Biochemist: The target is a phosphohistidine phosphatase from Bifidobacteriaceae.

Target sequence: MASPMKKLMKKAHHSKYVLLLMRHAKAEAPEMGDDWGRGLTDKGLKQAKIMAKGLESLKLVPDYIVCSSANRTEQTLKRMLKRFGDAPVVESRKSLYDGGMQSVMDELQAVRGDVHTTMIVGHEPTMSMAAQWLSSPDSDPDVLGAMRLGLANASIVVLASDRPFATCGLRGATALAILTPKSFA

Starting minibinder: VRRRLPKNLSYNELKQLIDFKLSFDYGVDVSSGELIREPDGFYLEMKDEEIAEKIVREVRQFAKRYD

Predicted starting complex, target first:
Amino acid sequence: MASPMKKLMKKAHHSKYVLLLMRHAKAEAPEMGDDWGRGLTDKGLKQAKIMAKGLESLKLVPDYIVCSSANRTEQTLKRMLKRFGDAPVVESRKSLYDGGMQSVMDELQAVRGDVHTTMIVGHEPTMSMAAQWLSSPDSDPDVLGAMRLGLANASIVVLASDRPFATCGLRGATALAILTPKSFA
Amino acid sequence: VRRRLPKNLSYNELKQLIDFKLSFDYGVDVSSGELIREPDGFYLEMKDEEIAEKIVREVRQFAKRYD
């Protein structure tokens, strides 16, 4: 494991809570009237596999996962669950498809206090806006700068906090990294 | 000033993103910018030309990553 990944793993596991904000993997081009039903490309399935293996290698397999109910987010998660097995508790939410950043904040309020690692699988612009809202300005400026320009397909923002994300407040978490399939190549 | 926005984001997606950038990134009231719907697409209209150009540039970068 590369030295930056060892540092990331150490920082994440020394925090009481970890939040993974994931944009779905690469999807097929939109068709008129069927955005909800768009599925992943072959590249998208490979991206999801890479990210699941990467999270496993970092020992960041989520305890709890909340996923947008759109097909592309569900397919991203389904591919990752082949790796994770039955360990994560999984919920599906239509509100993560169409409820904007508030839908993320609402889900964070529902996370049980004994959950260390939560993952939310959703869409842009919601994922990057939520990440920015939660990130302390003392976080790595390269990570902060990158999230401002949007997340690539299958990217995962890693946030850490010693307070529950329900109560950490505006800019109350540390943005540790943005992981992409290239992070594990 | 009025600036053209990318076509591959919906009105609601643009509205959310622009409002977030106005208030969060630039610290101005969301009423400082208006999302305008025209037959040929969407535009950002606001008085502050420098902020408008920065927001439009960032939204264009965002749109390049969008499905």

Structural biologist: All structures and binding effects here are predictions, with nothing measured.

Biochemist: The first step changes the binder's glutamate 13 to alanine and phenylalanine 24 to leucine, both in helix 1. What do they touch beforehand?

Structural biologist: Glu13 rests on target Pro125, and Phe24 on target Gln132, Trp133, Leu170 and Arg171. Computed binding goes down. Ala13 still reaches the proline, but Leu24 keeps only Trp133 and Arg171, and binder Lys21 and Tyr66 lose hydrogen bonds to the target's backbone. Leucine may cover too little of the ring's patch.

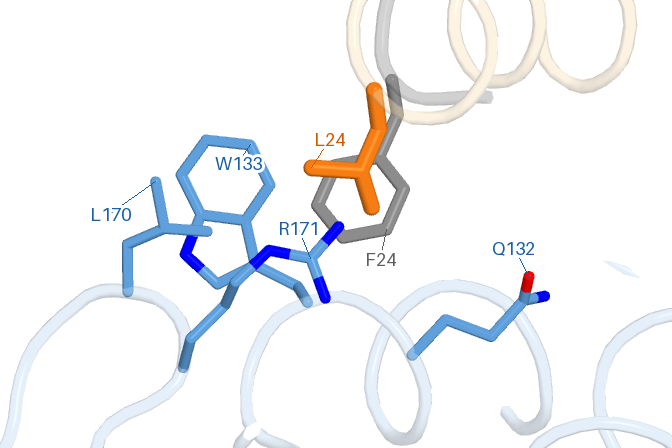
Phenylalanine 24 to leucine near target Trp133 and Arg171, with the old side chain gray, the new one orange and target residues blue. Here and below, any dashes link polar atoms that lie close in one sampled model; a bond that most other predictions lack is treated as absent in the text.

Biochemist: What about phenylalanine 62 to leucine, in helix 2, with tyrosine 66 to histidine, in the following loop?

Structural biologist: Phe62 lies against target Glu124, Pro125, Leu149 and Gly150, while Tyr66 contacts Glu124 and hydrogen-bonds to its backbone. This is a poorer predicted binder. Leu62 retains Pro125 and Gly150, and His66 only grazes target Arg23 and Glu124. Thinner packing at either position could be responsible.

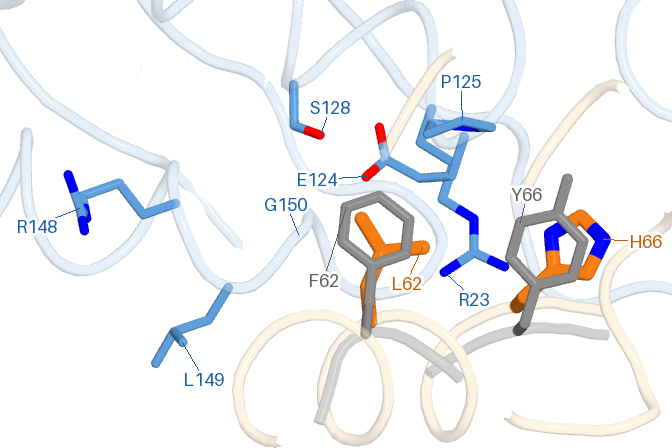
Phenylalanine 62 to leucine and tyrosine 66 to histidine, near target Glu124, Pro125 and Gly150.

Biochemist: And phenylalanine 62 to valine with aspartate 67 to glutamate?

Structural biologist: Phe62 spans that same patch, and the terminal Asp67 makes a salt bridge with target Arg23 and a hydrogen bond to target Asn153. Computed binding is about unchanged, so the baseline stays. Val62 touches only Leu149, and Glu67 just brushes target Lys26. The contacts don't explain why these losses are tolerated.

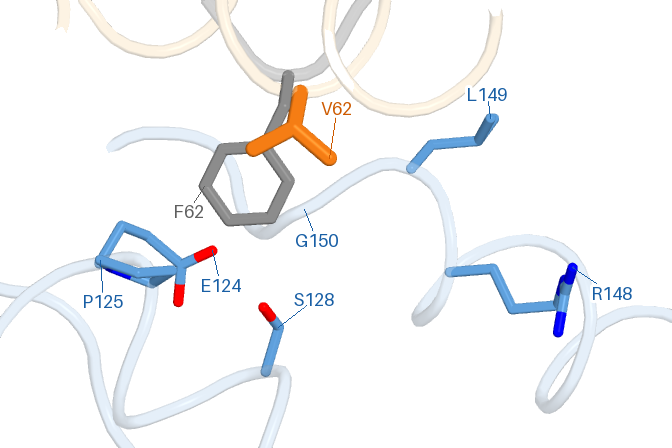
Phenylalanine 62 to valine, near target Pro125 and Leu149.

Biochemist: Suppose phenylalanine 62 to leucine comes with arginine 65 to glycine.

Structural biologist: Arg65, a turn beyond Phe62, leans on target Gly150, and its backbone hydrogen-bonds to target Arg23. The pair is computed to be strongly unfavorable. Gly65 keeps that bond, but Leu62 touches only Gly150, although binder Leu17 gains target Pro125. Packing shrinks, and flexible glycine may also loosen the helix end.

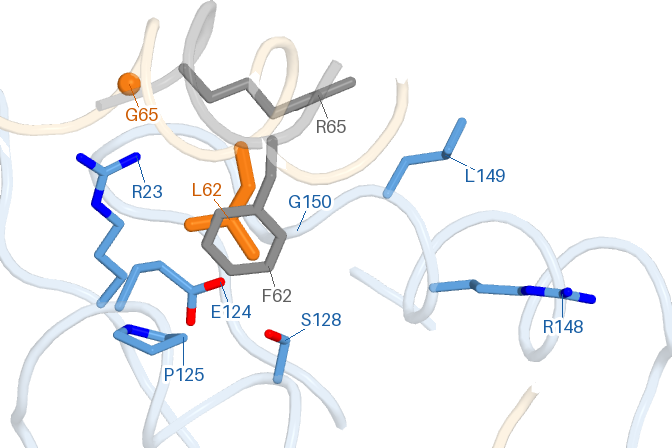
Phenylalanine 62 to leucine and arginine 65 to glycine, near target Arg23 and Gly150.

Biochemist: How do glutamate 13 to leucine and phenylalanine 24 to tyrosine fare?

Structural biologist: The originals sit on target Pro125 and the Trp133 patch, respectively. Computed binding holds roughly steady, and neither substitution is kept. Leu13 stays on the proline. Tyr24 preserves the ring's packing and adds hydrogen bonds to target Gln132, Trp133 and Arg171, while binder Tyr66 loses its own. The new bonds may merely repay the cost of taking a hydroxyl out of water.

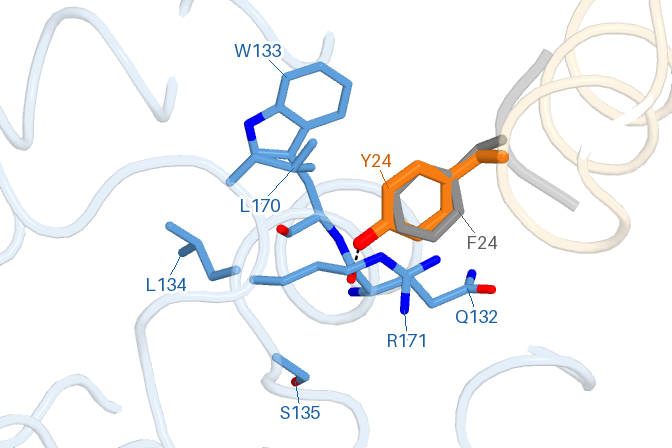
Phenylalanine 24 to tyrosine, near target Gln132, Trp133 and Arg171.

Biochemist: Next come phenylalanine 20 to aspartate and phenylalanine 24 to alanine.

Structural biologist: Phe20, a helical turn before Phe24, nestles against target Met101, Met129 and Gln132, adjoining the Trp133 patch. The result is a far poorer predicted binder, which cannot be placed reliably on the target. Removing both rings and offering a charge to methionines probably dismantles the hydrophobic center of the interface.

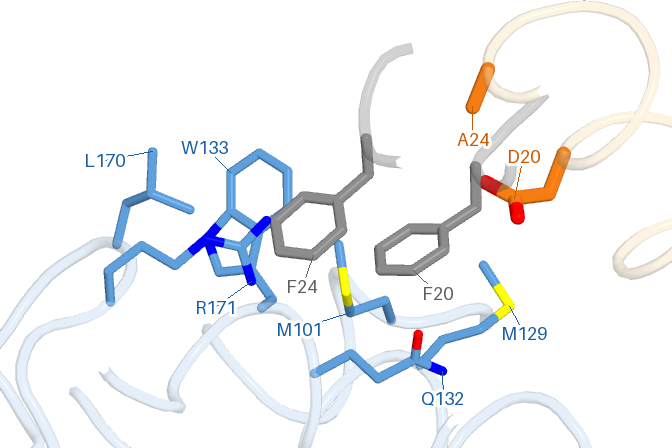
Phenylalanine 20 to aspartate and phenylalanine 24 to alanine, with target Met101, Met129 and Trp133.

Biochemist: What happens with tyrosine 26 to phenylalanine and arginine 65 to asparagine?

Structural biologist: Tyr26, in helix 1, scarcely meets target Arg148, and Arg65 contacts target Gly150 and Arg23. Computed binding goes up, and this becomes the baseline. Phe26 has no persistent target contact, Asn65 keeps the backbone bond to Arg23, and binder Lys21 and Asp25 lose a hydrogen bond and packing, respectively, with Arg148. These contacts don't account for the gain, though removing positive charge near Arg23 might help.

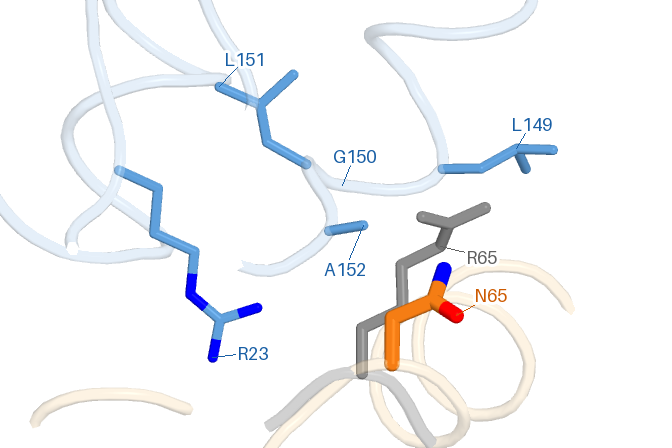
Arginine 65 to asparagine, near target Arg23 and Gly150.

Biochemist: On that baseline, what of phenylalanine 20 to threonine with aspartate 67 to glutamate?

Structural biologist: Phe20 covers the target's methionines, and Asp67 now forms salt bridges with target Arg23 and Arg38. Computed binding goes down sharply, leaving no trustworthy arrangement of the complex. Since Glu67 is tolerated in an earlier pairing, the likelier cause is threonine, small and polar on a greasy surface.

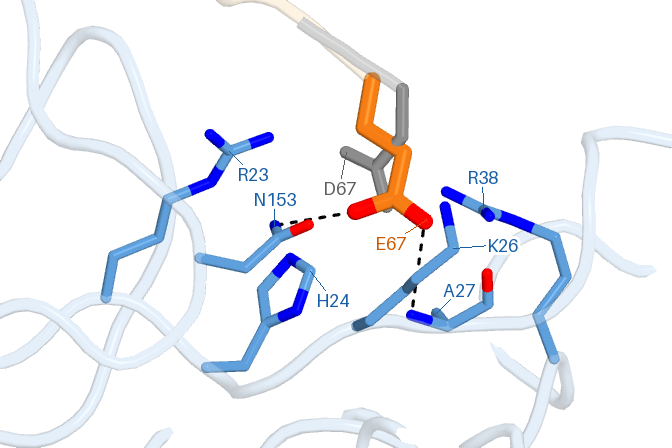
Aspartate 67 to glutamate, with target Arg23, Lys26 and Arg38.

Biochemist: Then glutamate 13 to isoleucine and phenylalanine 20 to glutamate?

Structural biologist: Glu13 contacts target Pro125, and Phe20 target Met101, Met129 and Gln132. These substitutions are computed to be highly unfavorable. Ile13 keeps the proline, but Glu20 holds only Met129. Binder Tyr66 loses its hydrogen bond, while binder Gln16 and Asp67 pick up contacts. A carboxylate is probably a bad match for the nonpolar methionines.

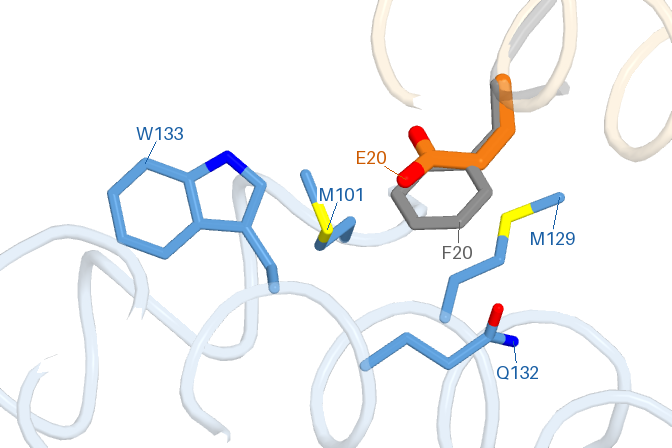
Phenylalanine 20 to glutamate, near target Met101 and Met129.

Biochemist: Take aspartate 25 to asparagine with tyrosine 66 to phenylalanine.

Structural biologist: In this baseline, Asp25 in helix 1 forms a salt bridge with target Arg148, and Tyr66 lies on target Glu124, bonding to its backbone. We get a better predicted binder, and both substitutions carry forward. Asn25 packs against Arg148 and hydrogen-bonds to target Gln132, while Phe66 stays on Glu124. Binder Lys21 regains its bond to Arg148's backbone, and binder Glu58 and Asn65 reach target Leu149 and Leu151, respectively. A snugger overall fit may outweigh the lost polar contacts, but neither substitution can take sole credit.

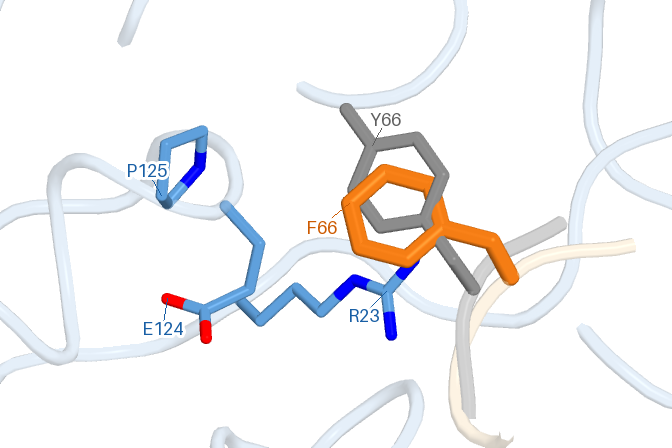
Tyrosine 66 to phenylalanine, near target Arg23, Glu124 and Pro125.

Biochemist: Where do glutamine 16 to leucine and phenylalanine 24 to valine lead?

Structural biologist: Gln16, in helix 1, touches target Met129, and Phe24 still fills the Trp133 patch. Computed binding goes down a long way. Leu16 keeps Met129, but Val24 reaches only Trp133. As with leucine at 24, a smaller side chain seems unable to replace the ring.

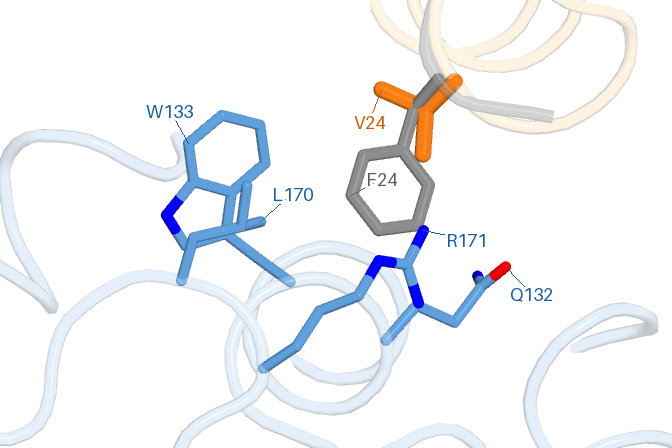
Phenylalanine 24 to valine, near target Gln132, Trp133, Leu170 and Arg171.

Biochemist: And valine 1 to methionine with glutamate 13 to glutamine?

Structural biologist: Val1, in the first strand, has no lasting target contact, and Glu13 meets target Pro125. The pair is computed to be about neutral and is dropped. Met1 stays clear and Gln13 keeps the proline, a contact that apparently needs no charge.

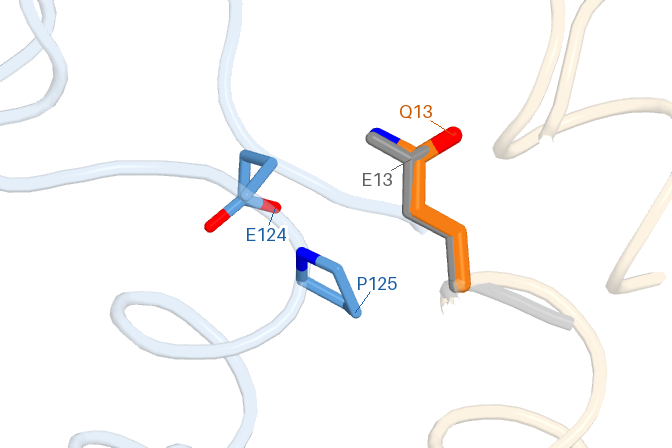
Glutamate 13 to glutamine, near target Glu124 and Pro125.

Biochemist: How about phenylalanine 20 to tryptophan with phenylalanine 62 to arginine?

Structural biologist: Phe20 sits on the target's methionines, and Phe62 between target Pro125 and Leu149. This is a much poorer predicted binder, with no dependable placement. Tryptophan may be too bulky, or arginine may bring charge into a largely nonpolar site. The two effects can't be separated.

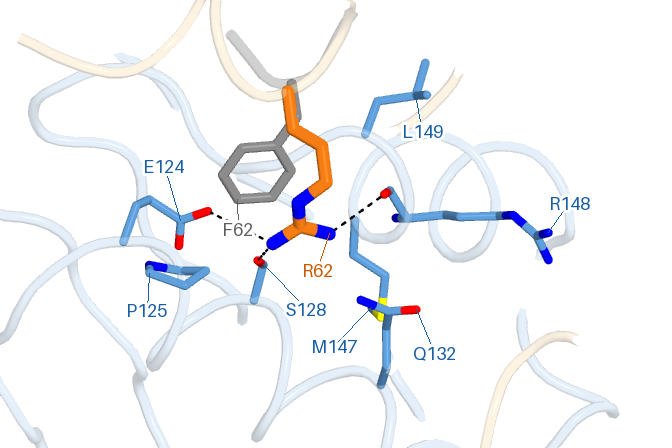
Phenylalanine 62 to arginine, with target Pro125, Arg148 and Leu149.

Biochemist: What if glutamate 13 to glutamine accompanies glutamate 50 to serine?

Structural biologist: Glu13 rests on target Pro125, while Glu50, in helix 2, is off the interface. Computed binding hardly moves, and the baseline stands. Gln13 preserves the contact and Ser50 makes none, so the target probably sees little difference.

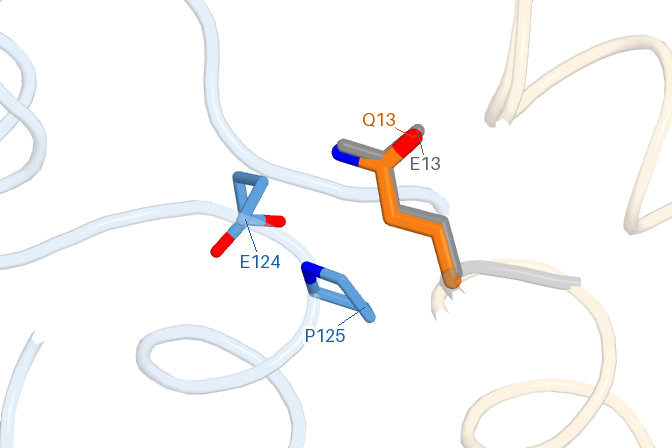
Glutamate 13 to glutamine, beside target Pro125.

Biochemist: And glutamate 13 to glutamine with aspartate 48 to serine?

Structural biologist: Glu13 has its proline contact, and the loop residue Asp48 doesn't engage the target. It is a comparable predicted binder and isn't adopted. Gln13 again meets target Pro125, and Ser48 is likely too remote to matter.

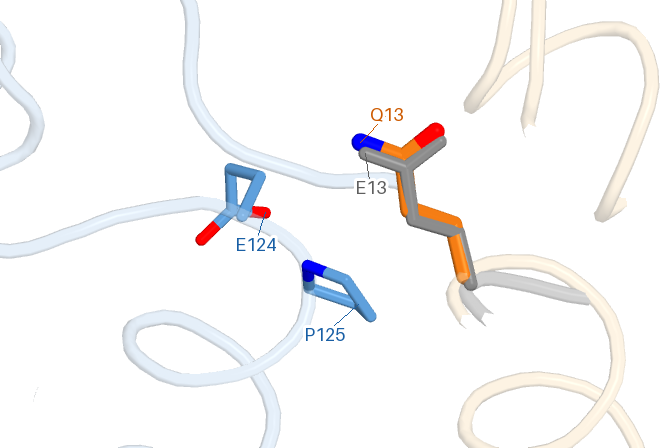
Glutamate 13 to glutamine, with target Glu124 and Pro125.

Biochemist: Now consider glutamate 13 to arginine with phenylalanine 62 to leucine.

Structural biologist: Both originals touch target Pro125, and Phe62 also covers target Glu124, Leu149 and Gly150. The combination is computed to be unfavorable. Arg13 keeps Pro125, adds target His123 and bonds to target Tyr97's backbone, but approaches the positive target Arg72. Leu62 retains only Leu149 and Gly150. Repulsion, reduced packing or both could explain it.

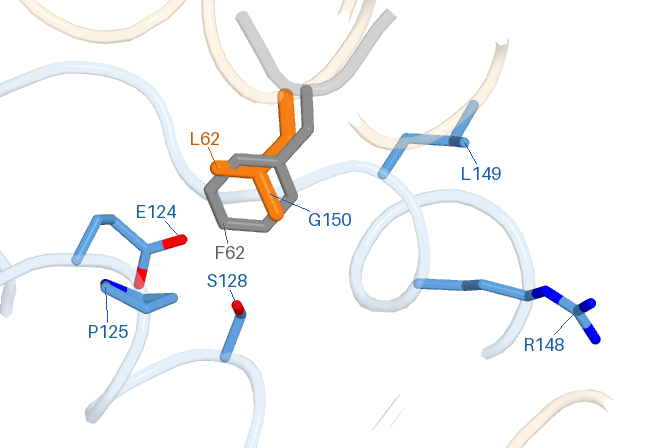
Phenylalanine 62 to leucine, near target Pro125, Leu149 and Gly150.

Biochemist: What about glutamate 50 to serine with lysine 54 to glutamate?

Structural biologist: Both are in helix 2, without regular target contact. Computed binding stays about level, so the baseline remains. The replacements also stay off the target, which probably explains the indifference.

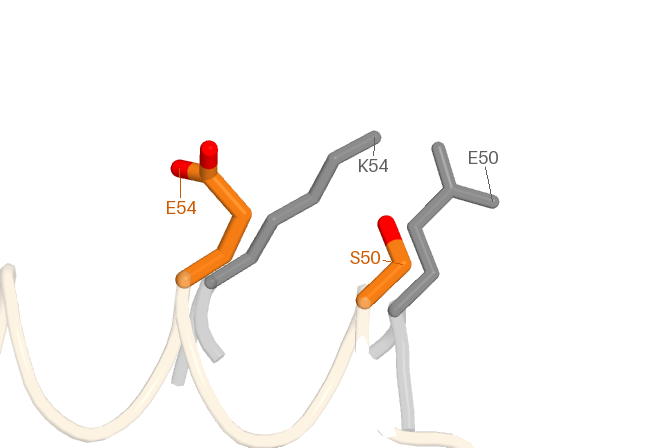
Glutamate 50 to serine and lysine 54 to glutamate, with no target residue close enough to draw.

Biochemist: Which design comes out best overall?

Structural biologist: The one carrying tyrosine 26 to phenylalanine, arginine 65 to asparagine, aspartate 25 to asparagine and tyrosine 66 to phenylalanine. It is a far better predicted binder than the start, with a confidently modelled interface.

Final sequence: VRRRLPKNLSYNELKQLIDFKLSFNFGVDVSSGELIREPDGFYLEMKDEEIAEKIVREVRQFAKNFD

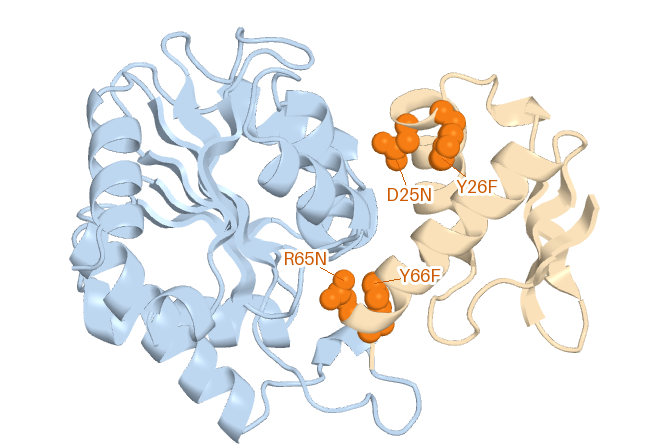
The final complex, with the target pale blue, the binder pale orange and side chains that differ from the start as orange spheres.

Biochemist: So what does this target want from a binder?

Structural biologist: The predictions favor aromatic packing: phenylalanine at binder position 20 against target Met101 and Met129, and phenylalanine or tyrosine at 24 against target Trp133. Phe62 over target Pro125 and Leu149 is the safest choice, although valine is tolerated in one pairing.

Around these, they favor neutral asparagines at 25 and 65, near target Arg148 and Arg23, and phenylalanines at 26 and 66, the latter on target Glu124, all supported only in pairs. Binder Glu58 supplies a salt bridge to Arg148. Position 13 accepts glutamate, glutamine or leucine, and 1, 48, 50 and 54 seem to matter little.

The predictions argue against small or charged residues at 20 and smaller aliphatic ones at 24. With less certainty about the cause, they also disfavor tryptophan at 20, leucine or arginine at 62, glycine at 65, histidine at 66 and arginine at 13.